Researcher: The binder covers a helical face of the target, a Rho termination factor N-terminal domain-containing protein from an unclassified Cellulosilyticum, along with neighbouring loops.

The target sequence is: MIIKALAKISIRQNGEIVTYVNGQEFEVSEEDAKRLIVLKVAENLDEANHNGQDNNNGYQDGDGYLSVKELEKMKKQDLVDYANTIGLELDFATKQPDLVHAITDYIEELNDDQL

The starting antibody Fv is: VH: DVQLQESGPSLVKPSQTLSLTCSVTGDSVTDREWSWIRKFPGNRLEYMGFVDDQGQAYYNPSLKSRISITRDTSKNQYYLDLNSVTTEDTATYYCANDWGEYWGQGTLVTVSA VL: DIVLTQSPATLSVTPGNSVSLSCRASQSIGSYLHWYQQKSHESPRLLIKYATTLESGIPSRFSGSGSGTDFTLSINSVETEDFGMYFCQQSRSTGYTFGGGTKLEIK

What holds them together?

Modeller: All structures and outcomes here are computed, with effects on binding predicted by scoring modelled interfaces. Numbering is sequential along each chain; binder residues carry VH or VL, and the rest are the target's. Acidic VH residues pair with Lys75, Lys76 and Lys95, aromatics from both chains surround Lys95, and VL meets Asp98 and His101.

Researcher: What does the first trial, VL Ser31 to Lys with VL Tyr32 to Phe, do?

Modeller: It ranks lower than the start. VL Ser31 originally hydrogen-bonds to His101, and VL Tyr32 lies against Asp98 and His101. The variant has no reliable pose, leaving the cause unclear.

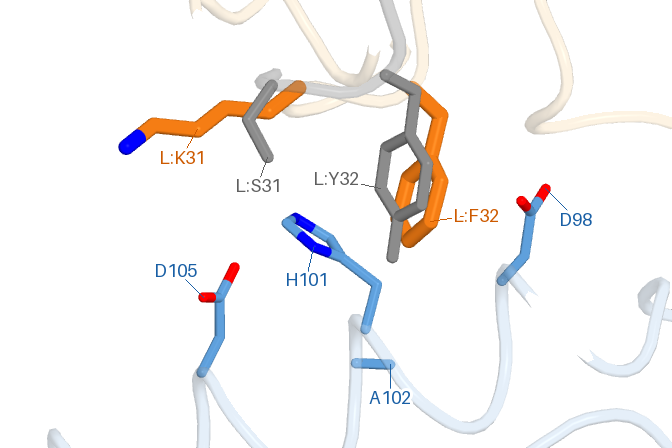
VL Tyr32 to Phe and Ser31 to Lys near Asp98 and His101, with old side chains gray, new ones orange and target residues blue. Here and below, any dashes link polar atoms that lie close in one sampled model; the text goes by what most predictions agree on, which may be fewer bonds.

Researcher: And VH Phe50 to Lys, Asp52 to Thr and Tyr58 to Arg, with VL Tyr50 to Ser?

Modeller: Predicted affinity falls. The original residues contact Lys95, Lys76, Ala93 and the Pro97 to His101 stretch, respectively. No dependable pose emerges, but adding positive charge near target lysines while removing three rings plausibly hurts.

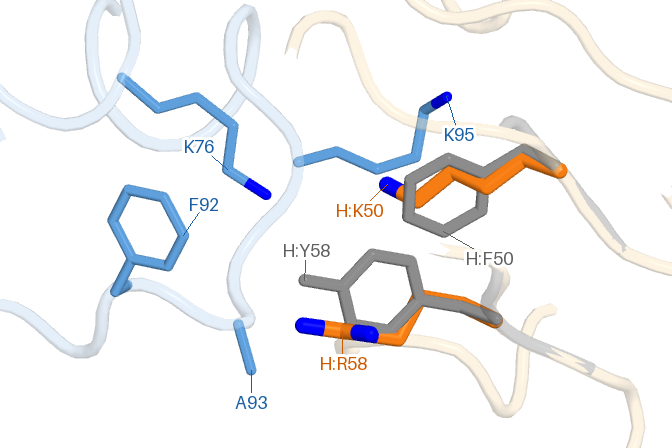
VH Tyr58 to Arg and Phe50 to Lys, overlaid on the earlier pose near Ala93 and Lys95.

Researcher: What about VH Phe50 to Trp and Tyr58 to Phe, with VL Ser31 to Gln and Ser91 to Asn?

Modeller: It ranks about level, so the start stays. The new rings preserve packing on Ala93 and Lys95, and VL Asn91 still hydrogen-bonds to Asp98. VL Gln31 only grazes His101, while Lys95 trades a salt bridge for hydrogen bonds.

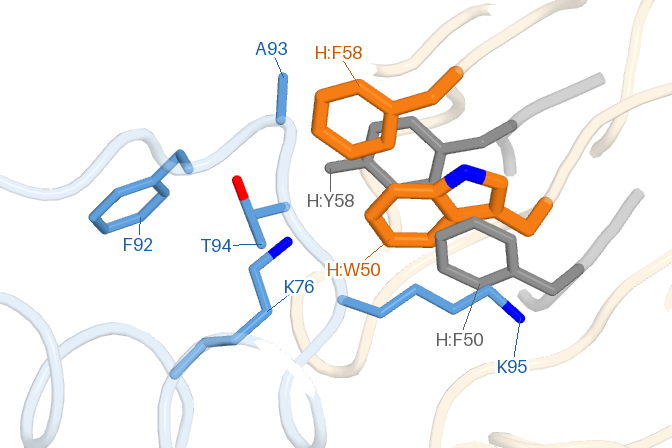
VH Tyr58 to Phe and Phe50 to Trp beside Ala93 and Lys95.

Researcher: VL Tyr32 to Ile, alone?

Modeller: That scores above the start and becomes the running best. Isoleucine keeps the Asp98 and His101 contacts and adds Ala102, while VH rings gain Phe92 and Thr94. Better nonpolar packing seems to outweigh lost salt bridges to Lys75 and Lys76.

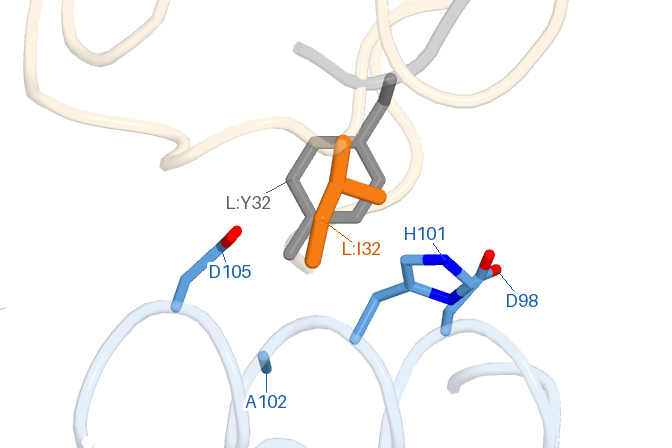
VL Tyr32 to Ile against Asp98, His101 and Ala102.

Researcher: Then VL Ser31 to Thr with VL Ile32 to Phe?

Modeller: The pair is inferior by the score. In the running best, VL Ser31 hydrogen-bonds to Asp105 and VL Ile32 sits against the helix. Without a trustworthy new pose, neither replacement can be singled out.

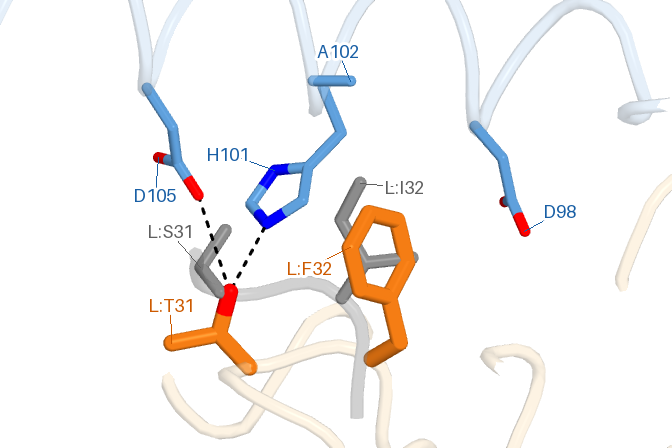
VL Ile32 to Phe and Ser31 to Thr near His101 and Asp105.

Researcher: How do VH Asp31 to Glu and Glu33 to Asp fare?

Modeller: Predicted affinity rises, and both are carried forward. VH position 31 has no steady contact either way, VH position 33 still rests on Lys95, and VH Ser35 loses its hydrogen bond to that lysine. The contacts don't explain the gain.

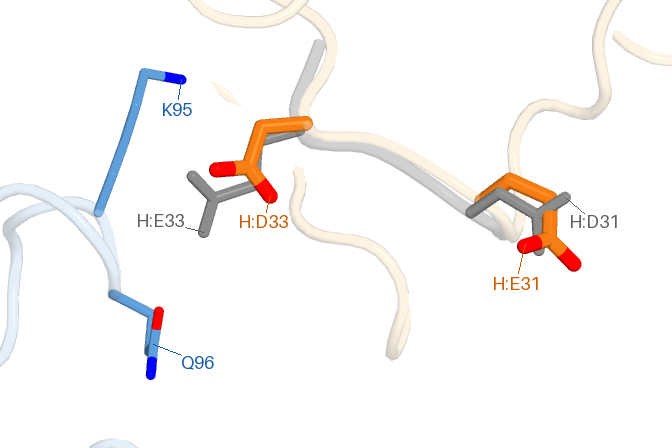
VH Glu33 to Asp and Asp31 to Glu, with Lys95 and Gln96.

Researcher: Next, VH Trp99 to Lys and Glu101 to Asp, with VL Gly30 to Arg and Ile32 to Phe?

Modeller: This ranks higher and becomes the running best. Where glycine only brushed Asp105, VL Arg30 forms salt bridges with Asp105 and Glu109. VL Phe32 covers Asp98, His101 and Ala102. VH Lys99 keeps Pro97 but gives up Lys95, and VH position 101 remains uninvolved. The new charge pairs may drive the gain, though nothing isolates them. Phenylalanine at VL position 32 also appears in the earlier losing pairs, so its company seems to matter.

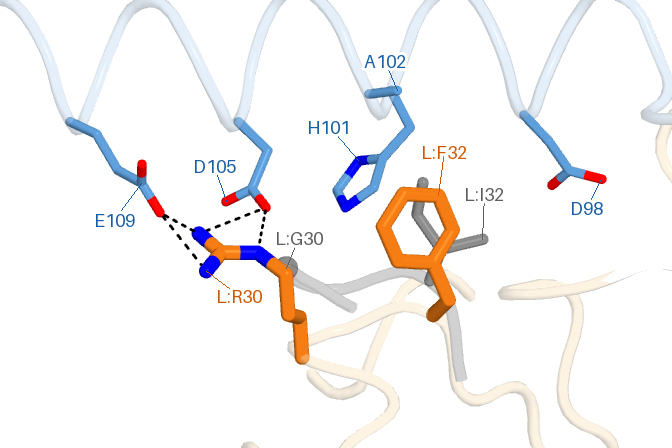
VL Ile32 to Phe and Gly30 to Arg beside His101, Asp105 and Glu109.

Researcher: What happens with VH Phe50 to Ala?

Modeller: It is less likely to bind, by the model. The ring spans Ala93, Thr94 and Lys95, whereas alanine makes no lasting contact. That loop appears to need a broad surface to lean on.

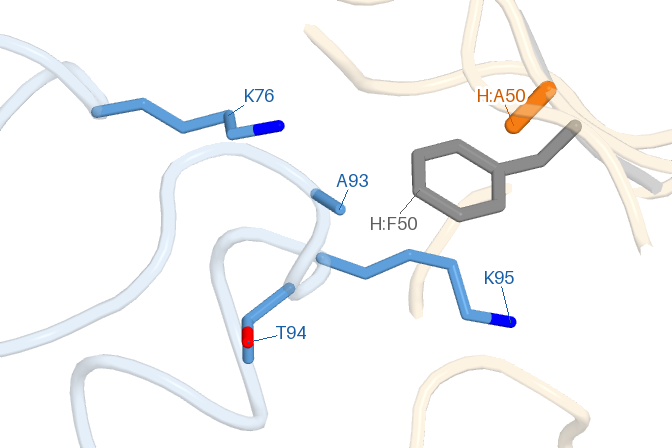
VH Phe50 to Ala opposite Ala93, Thr94 and Lys95.

Researcher: And VH Asp52 to Thr with VL Thr94 to Ser?

Modeller: The ranking barely moves, and the running best stays. The VH salt bridge to Lys76 goes, while VL position 94 turns glancing contacts into a backbone hydrogen bond with Asp91 and packing on Ala93. These may offset each other.

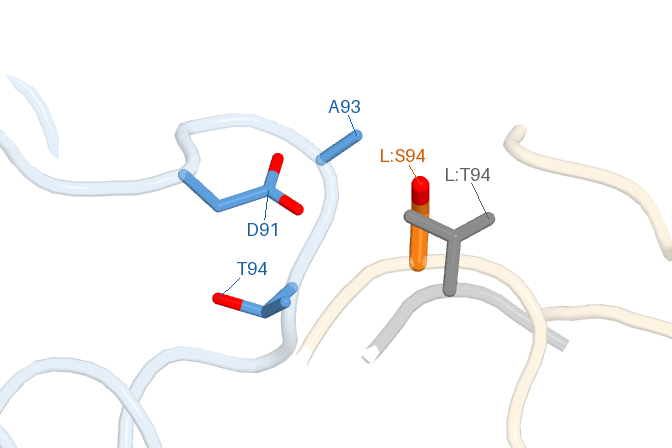
VL Thr94 to Ser near the target's Asp91 and Ala93.

Researcher: VH Asp98 to Tyr with VL Tyr96 to Leu?

Modeller: That scores far below the running best, with no convincing pose. Both original residues hydrogen-bond to Lys95; VH Asp98 also touches Pro97, and VL Tyr96 bonds to the target's Asp98. Disturbing this central network is a likely cause.

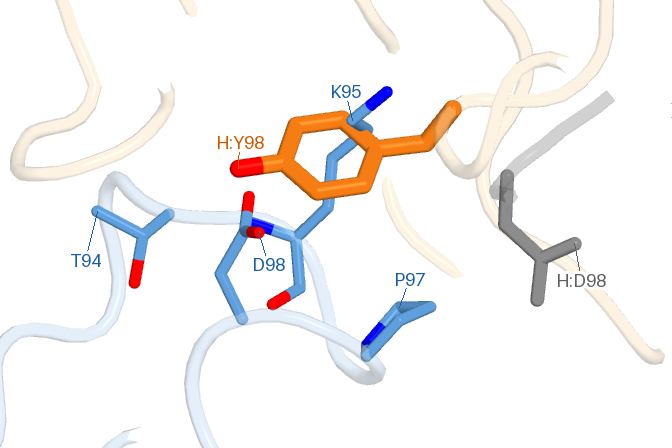
VH Asp98 to Tyr, overlaid on the earlier pose near Lys95 and Pro97.

Researcher: What about just VL Tyr96 to Arg?

Modeller: Predicted affinity falls sharply. Arginine gains a salt bridge to the target's Asp98, but loses tyrosine's hydrogen bond to the Lys95 backbone and puts positive charge beside that lysine. VL Arg30 also loses Asp105. Repulsion probably outweighs the new pairing.

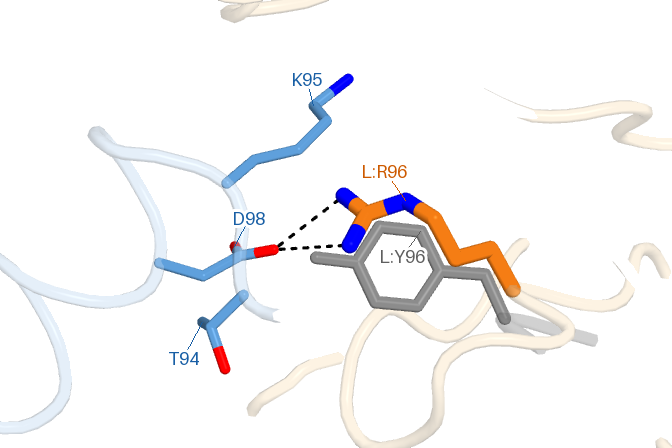
VL Tyr96 to Arg among the target's Thr94, Lys95 and Asp98.

Researcher: And VH Glu31 to Asp, with VL Phe32 to Tyr, Ser93 to Thr and Gly95 to Ser?

Modeller: The set ranks lower. VH Asp31 gains a salt bridge to Lys75, but VL Tyr32 keeps only His101, and VL Tyr96 loses Thr94 and Asp98. VL positions 93 and 95 have no steady contacts before or after. Looser packing may be responsible.

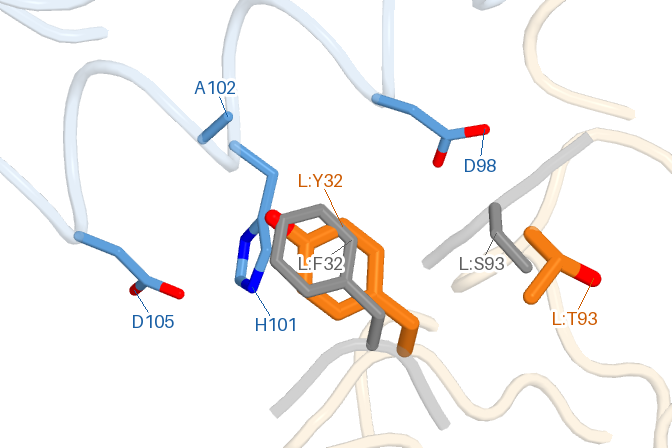
VL Phe32 to Tyr and Ser93 to Thr, with Asp98, His101 and Ala102.

Researcher: VL Thr94 to Met?

Modeller: It scores about the same and isn't kept. Threonine skims Asp91 and Ala93, and methionine skims only Ala93, so the extra length apparently finds little to hold.

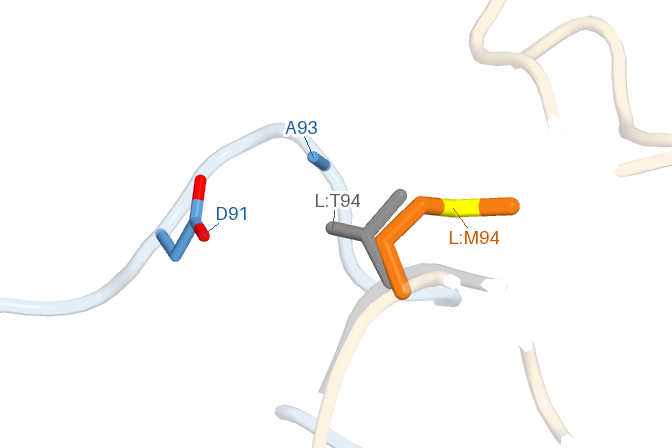
VL Thr94 to Met near Asp91 and Ala93.

Researcher: How about VH Gln54 to Ile with VL Tyr96 to Asp?

Modeller: The pair is superior by the score and becomes the running best. VH Ile54 reaches Arg12, where glutamine had no steady contact. VL Asp96 exchanges tyrosine's packing and hydrogen bonds for a salt bridge with Lys95, despite lying near the target's Asp98. Alongside the arginine result, this suggests Lys95 sets the preferred charge here, though either replacement could supply the gain.

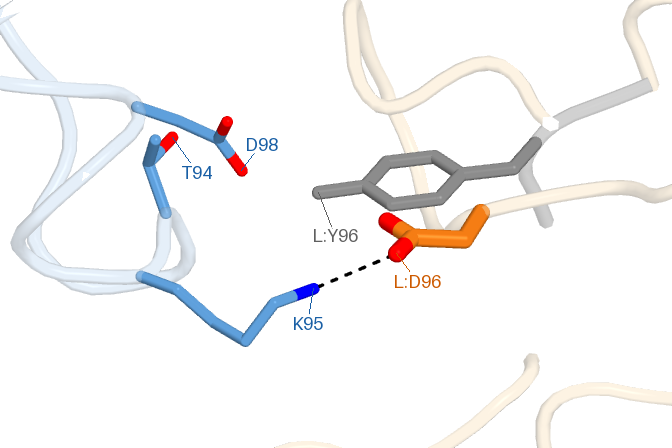
VL Tyr96 to Asp beside the target's Lys95 and Asp98.

Researcher: VL Ser31 to Thr with VL Glu55 to Ala?

Modeller: Predicted affinity is essentially unchanged, so neither is kept. Threonine's hydroxyl preserves the hydrogen bond to His101, and VL position 55 makes no steady contact in either form.

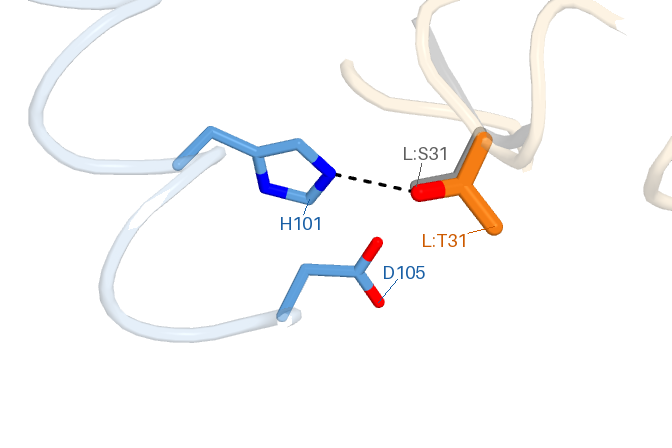
VL Ser31 to Thr near His101 and Asp105.

Researcher: And VH Asp52 to Gln with VH Tyr58 to Phe?

Modeller: This scores below the running best. VH Asp52 by now bridges both Arg12 and Lys76; neutral glutamine turns to Phe92 instead. VH Phe58 keeps Ala93 but loses Phe92. Both positions tolerate change in earlier combinations, so the acid may matter more with two partners.

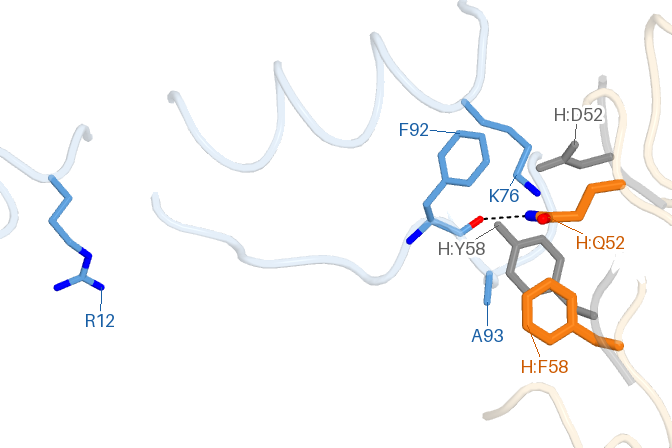
VH Asp52 to Gln and Tyr58 to Phe among Arg12, Lys76, Phe92 and Ala93.

Researcher: What of VH Tyr58 to Leu with VL Ser31 to Arg?

Modeller: It is less likely to bind, by the model. VL Arg31 swaps the His101 hydrogen bond for a salt bridge to Asp105. Leucine loses Phe92, and VH Phe50 loses Ala93. Thinner loop packing may cost more than the new charge pair returns.

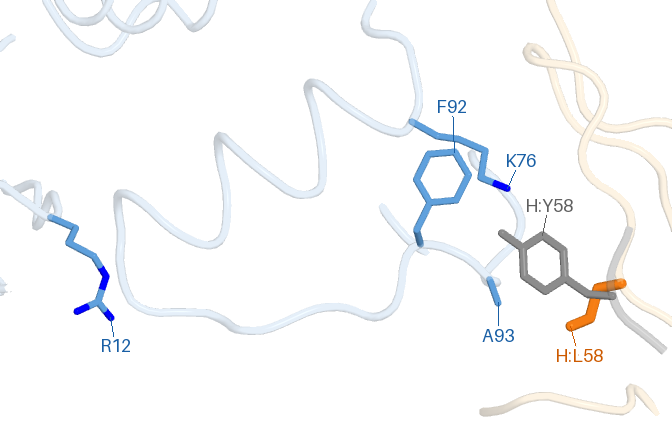
VH Tyr58 to Leu near Phe92 and Ala93.

Researcher: Which design comes out best overall?

Modeller: The one carrying VH Glu31, Asp33, Ile54, Lys99 and Asp101, with VL Arg30, Phe32 and Asp96. It ranks far higher than the start, with a confidently predicted interface.

Its sequence is: VH: DVQLQESGPSLVKPSQTLSLTCSVTGDSVTERDWSWIRKFPGNRLEYMGFVDDIGQAYYNPSLKSRISITRDTSKNQYYLDLNSVTTEDTATYYCANDKGDYWGQGTLVTVSA VL: DIVLTQSPATLSVTPGNSVSLSCRASQSIRSFLHWYQQKSHESPRLLIKYATTLESGIPSRFSGSGSGTDFTLSINSVETEDFGMYFCQQSRSTGDTFGGGTKLEIK

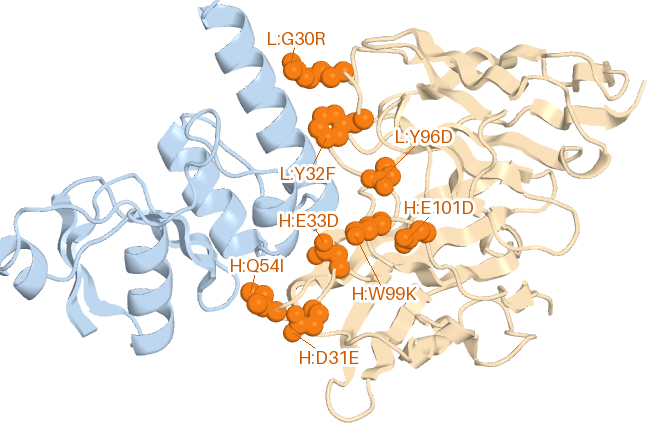
The final complex, with the target pale blue, the binder pale orange and side chains differing from the start as orange spheres.

Researcher: So what does this target want from a binder?

Modeller: The predictions favor matching charge patch by patch. Acids at VH positions 31, 33, 52 and 53 face Lys75, Lys76 and Arg12, VL Asp96 pairs with Lys95, and VL Arg30 meets Asp105 and Glu109.

They also favor rings at VH positions 50 and 58 over the Phe92 to Lys95 loop, and a nonpolar side chain at VL position 32 against His101 and Ala102. Hydrogen-bonding groups at VL positions 31, 50 and 91 serve His101 and the target's Asp98.

By these predictions, avoid positive charge at VL position 96 and a tiny side chain at VH position 50, and be wary of trading packing for a single salt bridge.